Designing a nanobody against the toxin RelE

A lysine on a loop of RelE, a bacterial addiction module toxin, is the most distinctive residue of this site: all three binding loops (CDRs) of the starting nanobody meet it. Every structure and binding effect described here is computed, and none is measured.

Target sequence: MVGAVEYKASVASDLRRLERRAALRVLATIERALGTRGRQGEALGGEFAGLYRLRAGDYRVIYARTDRGYLVLRIAHRGEVYRDAPRRPG

Starting nanobody, numbered sequentially along the chain: EVQLVESGGGLVQPGGSLTLSCAASGSTFSDDVYAWYRQAPGKKRELVAGIYTERYILYADSVKGRFTISRDNAKNSVYLQMNSLRAEDTAVYYCAVDRGDHIGWDHWGQGTLVTVSS

Structure prediction before any mutation:
């Protein structure tokens, strides 16, 4: 199945924080890996179970598989600390 | 600050149905991604279903064809229709949201218990 690659609107902010050259390379990597019949990234576990990670140079792309293709949730630097997602009573 | 409140859990016989609801406090956020997770005693928390828009939905293989996720942005609510329930669906069900603030799910509800037994 070759499906659409959709981006959360907030990912635009992630991309704007990168140097333009880096952002373009990350986008190209996403389109090559997810927008064609290429290989998917690595499945994640723990509190990220059901999500996937794609490596794009120094950056990591967090995404989900959907019934229509892929949804990119986040682009972050590889050195960024992944937090547990605690329960948050208000 | 966002709060998520699940409801609709309870005791049901195998083959029965339940509808879970997740009410989010605050304004409708069309860019939010919502998910239902579940955790049975002694097991890892697992993704059950997720929704970004009604066009971008995912399901775990174990629930495909039995569960349906939906959202109503006007009511700030996400629903999980669970049909053809089985004993292995017994778990605490959690609603989670990705608002883009952190890597992963930003907020989780406190959970609602679903028990499927004869």
């Amino acid at each position: 199945m070759v499906g659409a690659v959709e981006y959360k609107a907030s990912v635009a902010s992630d991309l704007r924080r990168l140097e333009r050259r880096a952002a373009l390379r990350v986008l190209a990597t996403i389109e090559r890996a997810l927008g064609t019949r290429g290989r998917q990234g690595e499945a994640l576990g723990g509190e990220f179970a059901g999500l996937y990670r794609l490596r794009a140079g120094d950056y990591r792309v967090i995404y989900a598989r959907t019934d229509r293709g892929y949804l990119v949730l986040r682009i972050a630097h590889r050195g960024e600390v992944y937090r547990d997602a605690p329960r948050r009573p208000g | 600050e966002v709060q998520l409140v699940e409801s609709g859990g309870g005791l049901v016989q195998p083959g029965g149905s339940l509808t879970l609801s997740c009410a989010a406090s605050g304004s409708t956020f069309s860019d939010d991604v919502y998910a239902w997770y579940r955790q049975a005693p002694g097991k890892k928390r697992e993704l059950v279903a997720g929704i970004y828009t009604e066009r971008y939905i995912l399901y775990a293989d174990s629930v495909k064809g039995r569960f349906t996720i939906s959202r109503d942005n006007a009511k700030n609510s996400v629903y999980l229709q669970m049909n053809s329930l089985r004993a292995e669906d017994t778990a605490v069900y959690y609603c989670a949201v990705d608002r883009g603030d952190h890597i992963g799910w930003d907020h989780w509800g406190q959970g609602t218990l679903v028990t499927v037994s004869s």

That lysine, target K8, forms a salt bridge with binder D98 and lies against binder D31, V33 and Y52. Each mutant carries replacements in the binder and is compared with the baseline, the best design so far.

How does D101N/G104R fare against the baseline?

Prediction: It fares far worse. In CDR3, D101 only grazes target R74, and G104 target F48. The mutant cannot be placed reliably on the target. Arginine may crowd a spot suited to glycine, but the loss of the aspartate's charge could also matter.

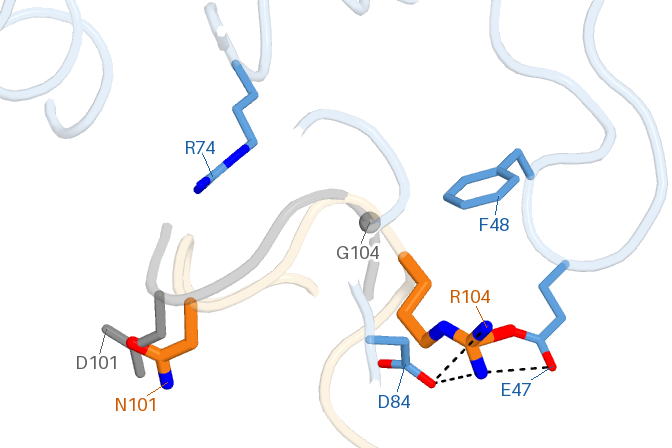
D101N/G104R near target E47, F48 and R74, with old side chains gray, new ones orange and target residues blue. Here and below, any dashes link polar atoms that lie close in one sampled model; some don't hold up in repeat predictions, and the text doesn't count them.

Does D31S/Y56H improve binding?

Prediction: Yes, and this mutant becomes the baseline. D31 rests on target K8 and A9 and hydrogen-bonds to the backbone of A9 and S10, whereas S31 merely brushes K8. Y56 lies against target E6 and R68; H56 lies against E6 and L71 and adds a hydrogen bond to E6. Histidine may suit that acidic neighbor, though neither replacement is tested alone.

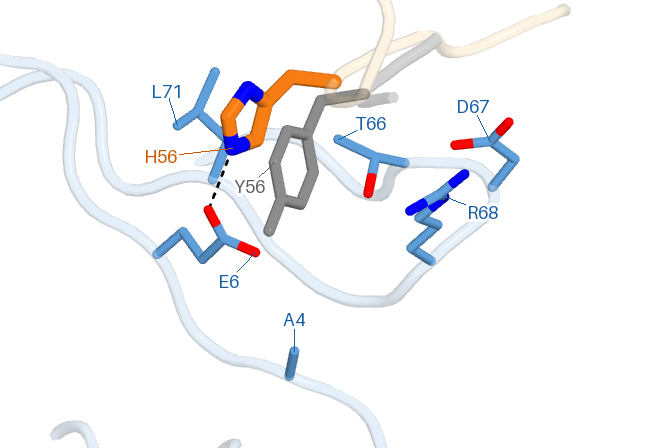
Y56H among target E6, R68 and L71.

Would D106R be a gain or a loss for binding?

Prediction: A loss. Neither aspartate nor arginine makes a lasting target contact at this CDR3 position, so the contacts do not explain the cost of reversing the charge.

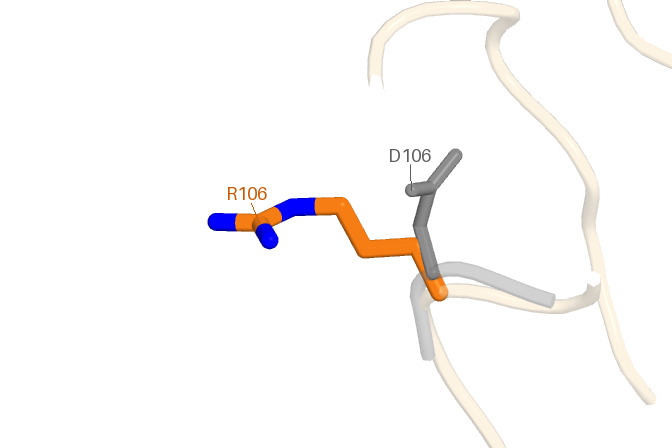
D106R, with no target residue close enough to draw.

Does I103P/G104P/D106R affect how the nanobody binds?

Prediction: It seems to: binding improves, and all three replacements join the baseline. The binder shifts on the target. I103 lies against target F48, R74, A76, E80 and V81, whereas P103 meets R83. Position 104 trades a glancing touch on target F48 for packing against A85, and R106 now hydrogen-bonds to the backbone of target E47. Since D106R alone is unfavorable, the prolines probably matter, perhaps by stiffening CDR3 in a different shape.

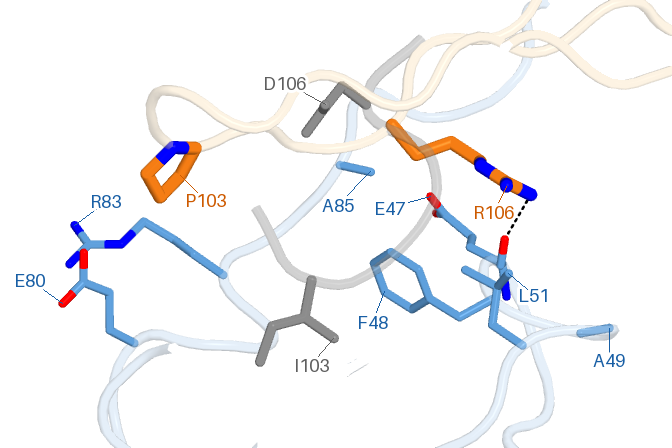
I103P and D106R near target E47, F48 and R83, with the old binder laid onto the new pose.

Does G100Y/D101I hurt binding?

Prediction: Yes, badly. G100 lightly touches target K8, S10 and D14, and D101 skims target R17. No dependable pose emerges for the mutant. Two bulky, largely nonpolar side chains may fit poorly beside this polar patch.

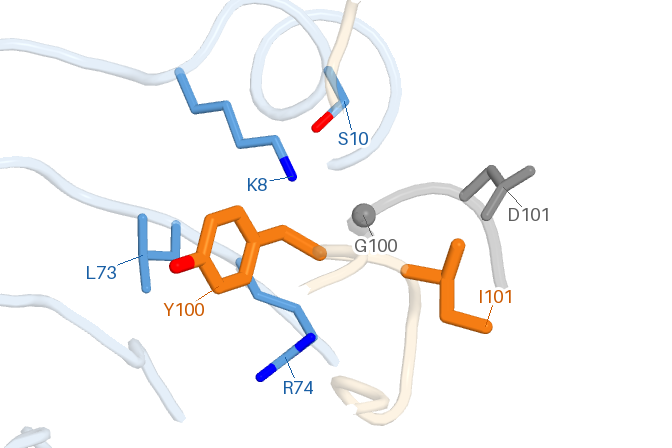
G100Y/D101I laid onto the earlier pose, near target K8, S10, L73 and R74.

With R99D/R106M, is binding increased, decreased or unchanged?

Prediction: Decreased. R99 grazes target K8 and R74, and D99 only K8. M106 settles against target F48, but its side chain cannot supply the arginine's hydrogen bond to the target E47 backbone. Binder P103 also leaves target R83. Either replacement could be responsible.

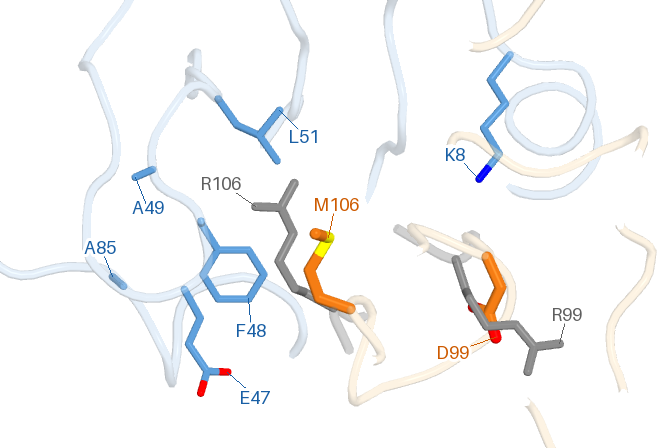
R99D/R106M with target K8, E47 and F48.

How does R55Q/I57S compare with the baseline?

Prediction: It fares far worse, with no reliable placement. In CDR2, R55 sits near the like charge of target R68, so glutamine might seem a relief. I57, however, makes a backbone-to-backbone hydrogen bond with target D67. Serine has the same backbone groups, but may hold the extended shape for that pairing less well than a branched isoleucine.

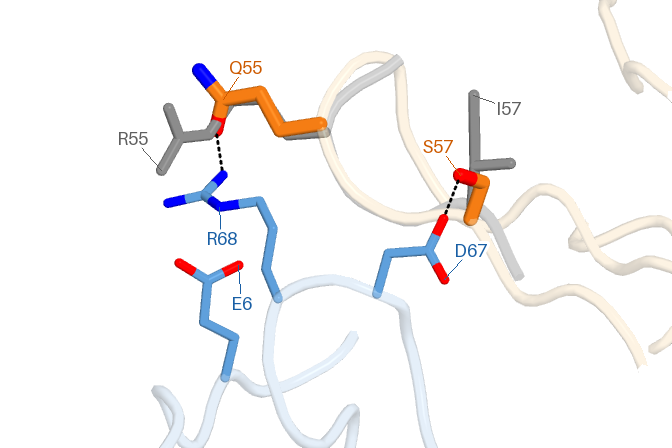
R55Q/I57S beside target E6, D67 and R68.

Does Y59S improve binding?

Prediction: No, it is roughly neutral, and the baseline keeps Y59. Tyrosine and serine both just reach target D67, suggesting that the ring contributes little. Binder P103 loses its contact with target R83 here too, at no evident cost.

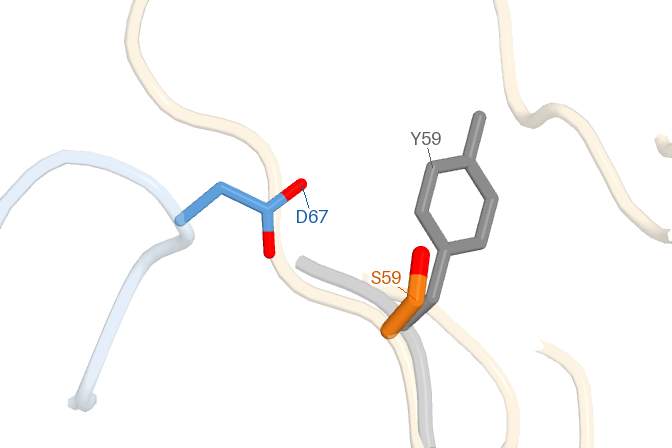
Y59S beside target D67.

Would R55Y/P103Y/R106Y be a gain or a loss?

Prediction: A loss. Y55 replaces the like-charge pairing with packing against target R68, and position 103 moves from target R83 to P86. Y106 gives up the hydrogen bond to target E47, only brushing it and L51, while binder L58 loses its hold on target R65. These losses may outweigh any relief at position 55.

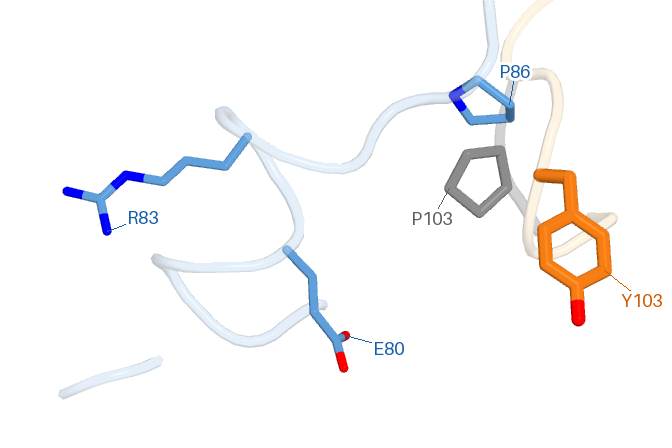
P103Y near target E80, R83 and P86.

Does R55Q/H56R/W105E affect binding?

Prediction: It seems to: binding weakens sharply, and no credible pose remains. In the baseline, H56 hydrogen-bonds to target E6 and touches L71, while W105 lies against target R74 and hydrogen-bonds to the V81 backbone. Glutamate cannot supply tryptophan's broad surface, and R56 would put a positive charge near target R68. Both are plausible causes.

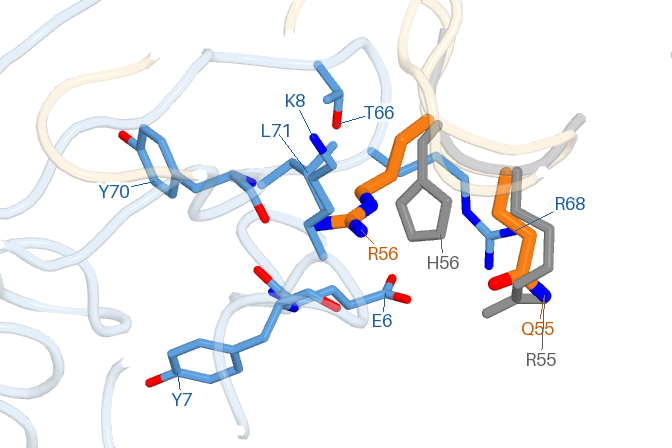
H56R and R55Q laid onto the earlier pose, near target E6, R68 and L71.

Does R99G/P104N hurt binding?

Prediction: Yes, it does. G99 keeps only a faint touch on target K8. P104 rests on target A85, whereas N104 finds no steady partner, and binder P103 parts from target R83. Adding a glycine while removing a proline may leave CDR3 too flexible.

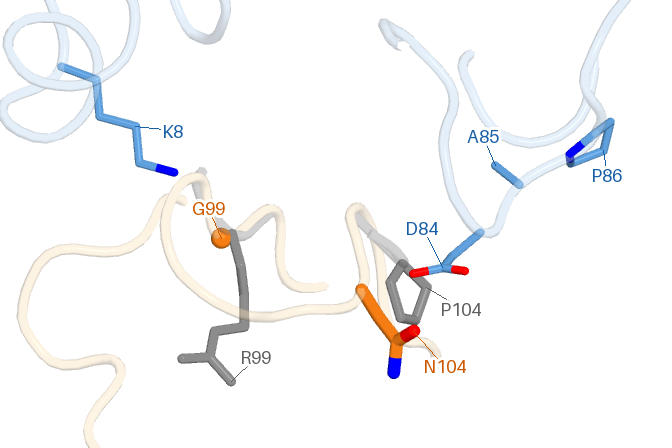
R99G/P104N with target K8, D84, A85 and P86.

Does Y52D leave binding increased, decreased or unchanged?

Prediction: Greatly decreased. Binder Y52, in CDR2, packs against target K8 and L71 and hydrogen-bonds to the A9 backbone. With aspartate there, the binder has no trustworthy pose. An acid near a lysine sounds attractive, but this single replacement suggests that the site needs a ring to cover the leucine and the lysine's hydrocarbon stem.

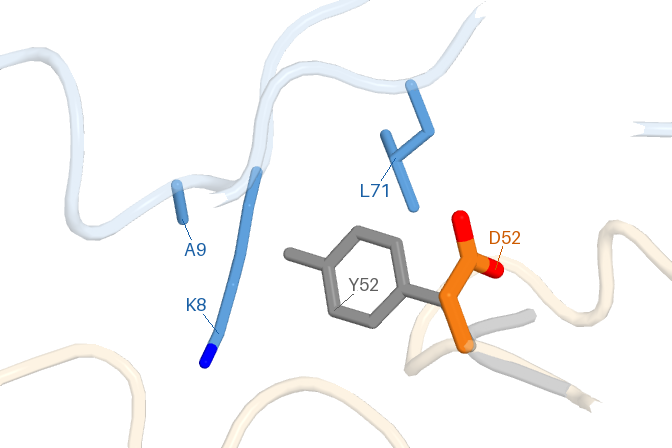
Y52D laid onto the earlier pose, near target K8, A9 and L71.

How does L58K/P104K/W105E fare against the baseline?

Prediction: It fares far worse, and cannot be placed with confidence. L58 leans on target R65, P104 on target A85 and W105 on target R74. All three packing residues become charged, and K58 might be repelled by target R65, although their separate effects are unknown.

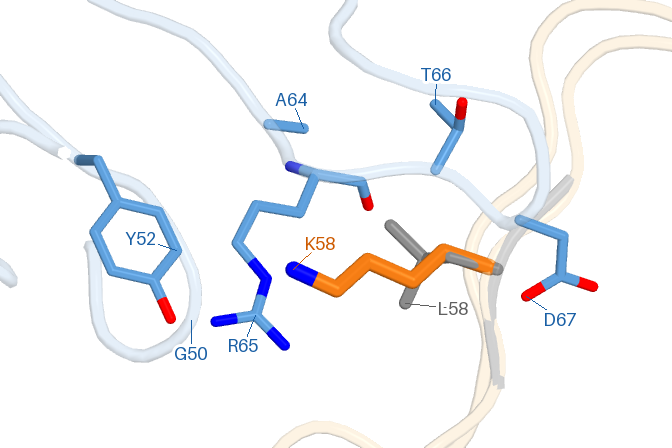
L58K laid onto the earlier pose, near target A64, R65 and D67.

Does R99Q improve binding?

Prediction: Yes, and it enters the baseline. Q99 still grazes target K8 but no longer R74. Elsewhere, binder R55 now packs against target R68, P103 trades target R83 for F48 and Y82, and binder G100, D101 and H102 hydrogen-bond to target R74. Removing a positive charge near two basic residues may let CDR3 settle closer. R99D and R99G also remove it, yet appear in unfavorable pairs, so either their partner replacements mask the benefit or glutamine itself matters.

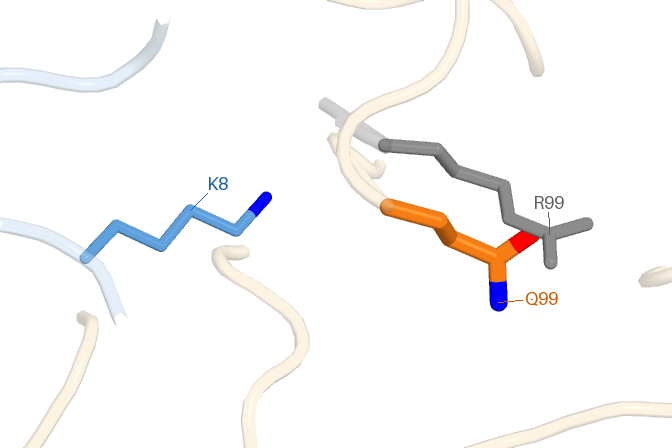
R99Q beside target K8.

Would L58S/D101S be a gain or a loss?

Prediction: A large loss. S58 scarcely reaches target R65, where leucine packs. Position 101 loses its backbone hydrogen bond to target R74 and only skims S10, D14 and R17. The binder shifts, and its H102 lets go of target R74, E80 and V81. New contacts from W105 to target R74, and from R106 to target E47 and F48, apparently do not compensate.

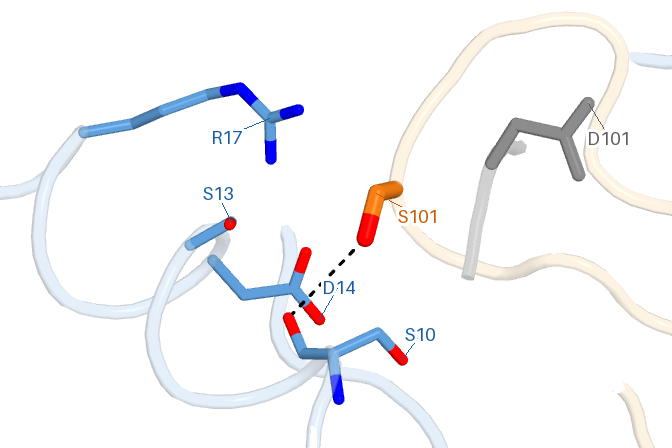
D101S near target S10, D14 and R17, with the old binder laid onto the new pose.

Does G100Y/D101G/P103E affect binding?

Prediction: It seems to: binding weakens greatly. Y100 packs against target S10 and S13 and hydrogen-bonds to S13 and R17, while G101 has no steady contact. E103 keeps target Y82 and forms a salt bridge with R87, but loses F48 and sits near the like charge of E47. Positions 100 and 101 lose their backbone bonds to target R74, and binder H102 is left with only a backbone bond to it, losing target E80 and V81. The new contacts seem a poor exchange for that network.

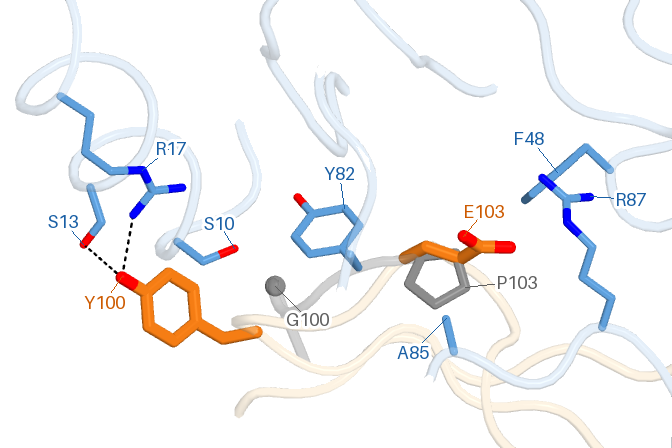
G100Y and P103E among target S10, S13, R17, F48, Y82 and R87.

The best design overall is therefore D31S/Y56H/R99Q/I103P/G104P/D106R. It is predicted to bind far better than the starting nanobody, with moderate confidence in its modelled interface.

Final sequence: EVQLVESGGGLVQPGGSLTLSCAASGSTFSSDVYAWYRQAPGKKRELVAGIYTERHILYADSVKGRFTISRDNAKNSVYLQMNSLRAEDTAVYYCAVDQGDHPPWRHWGQGTLVTVSS

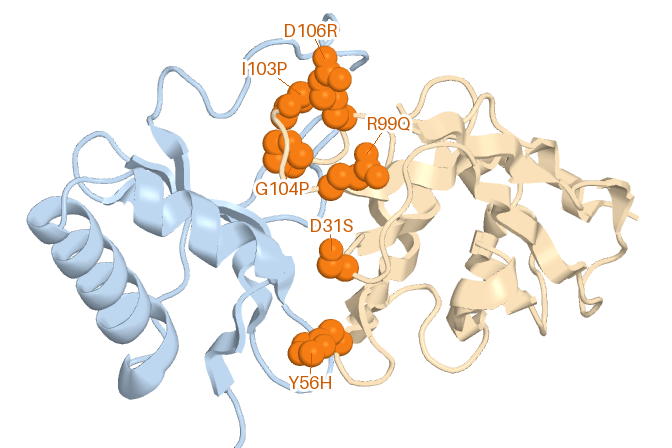
The final complex, with the target pale blue, the binder pale orange and side chains that differ from the start as orange spheres.

What, then, does RelE want from a binder? Around target K8, the predictions favor an aromatic ring at binder position 52, alongside V33 and the acidic D98, which bridges target K8 and R74; those last two are never varied. Along CDR2, they favor histidine at 56 facing target E6, isoleucine at 57 pairing its backbone with target D67, and leucine at 58 against target R65. Position 59 tolerates a small side chain.

In CDR3, they favor a neutral glutamine at 99, then G100, D101 and H102 hydrogen-bonding to target R74, and prolines at 103 and 104 that join W105 over the hydrophobic target F48. Much of this rests on combined replacements, so it supports groups of residues more firmly than individuals.

The predictions disfavor an acid at 52, and mutants that put bulk at 100, charge at 105, or a polar side chain at 57 or 58. Extra contacts appear to be of little use when they come at the expense of the network around target R74.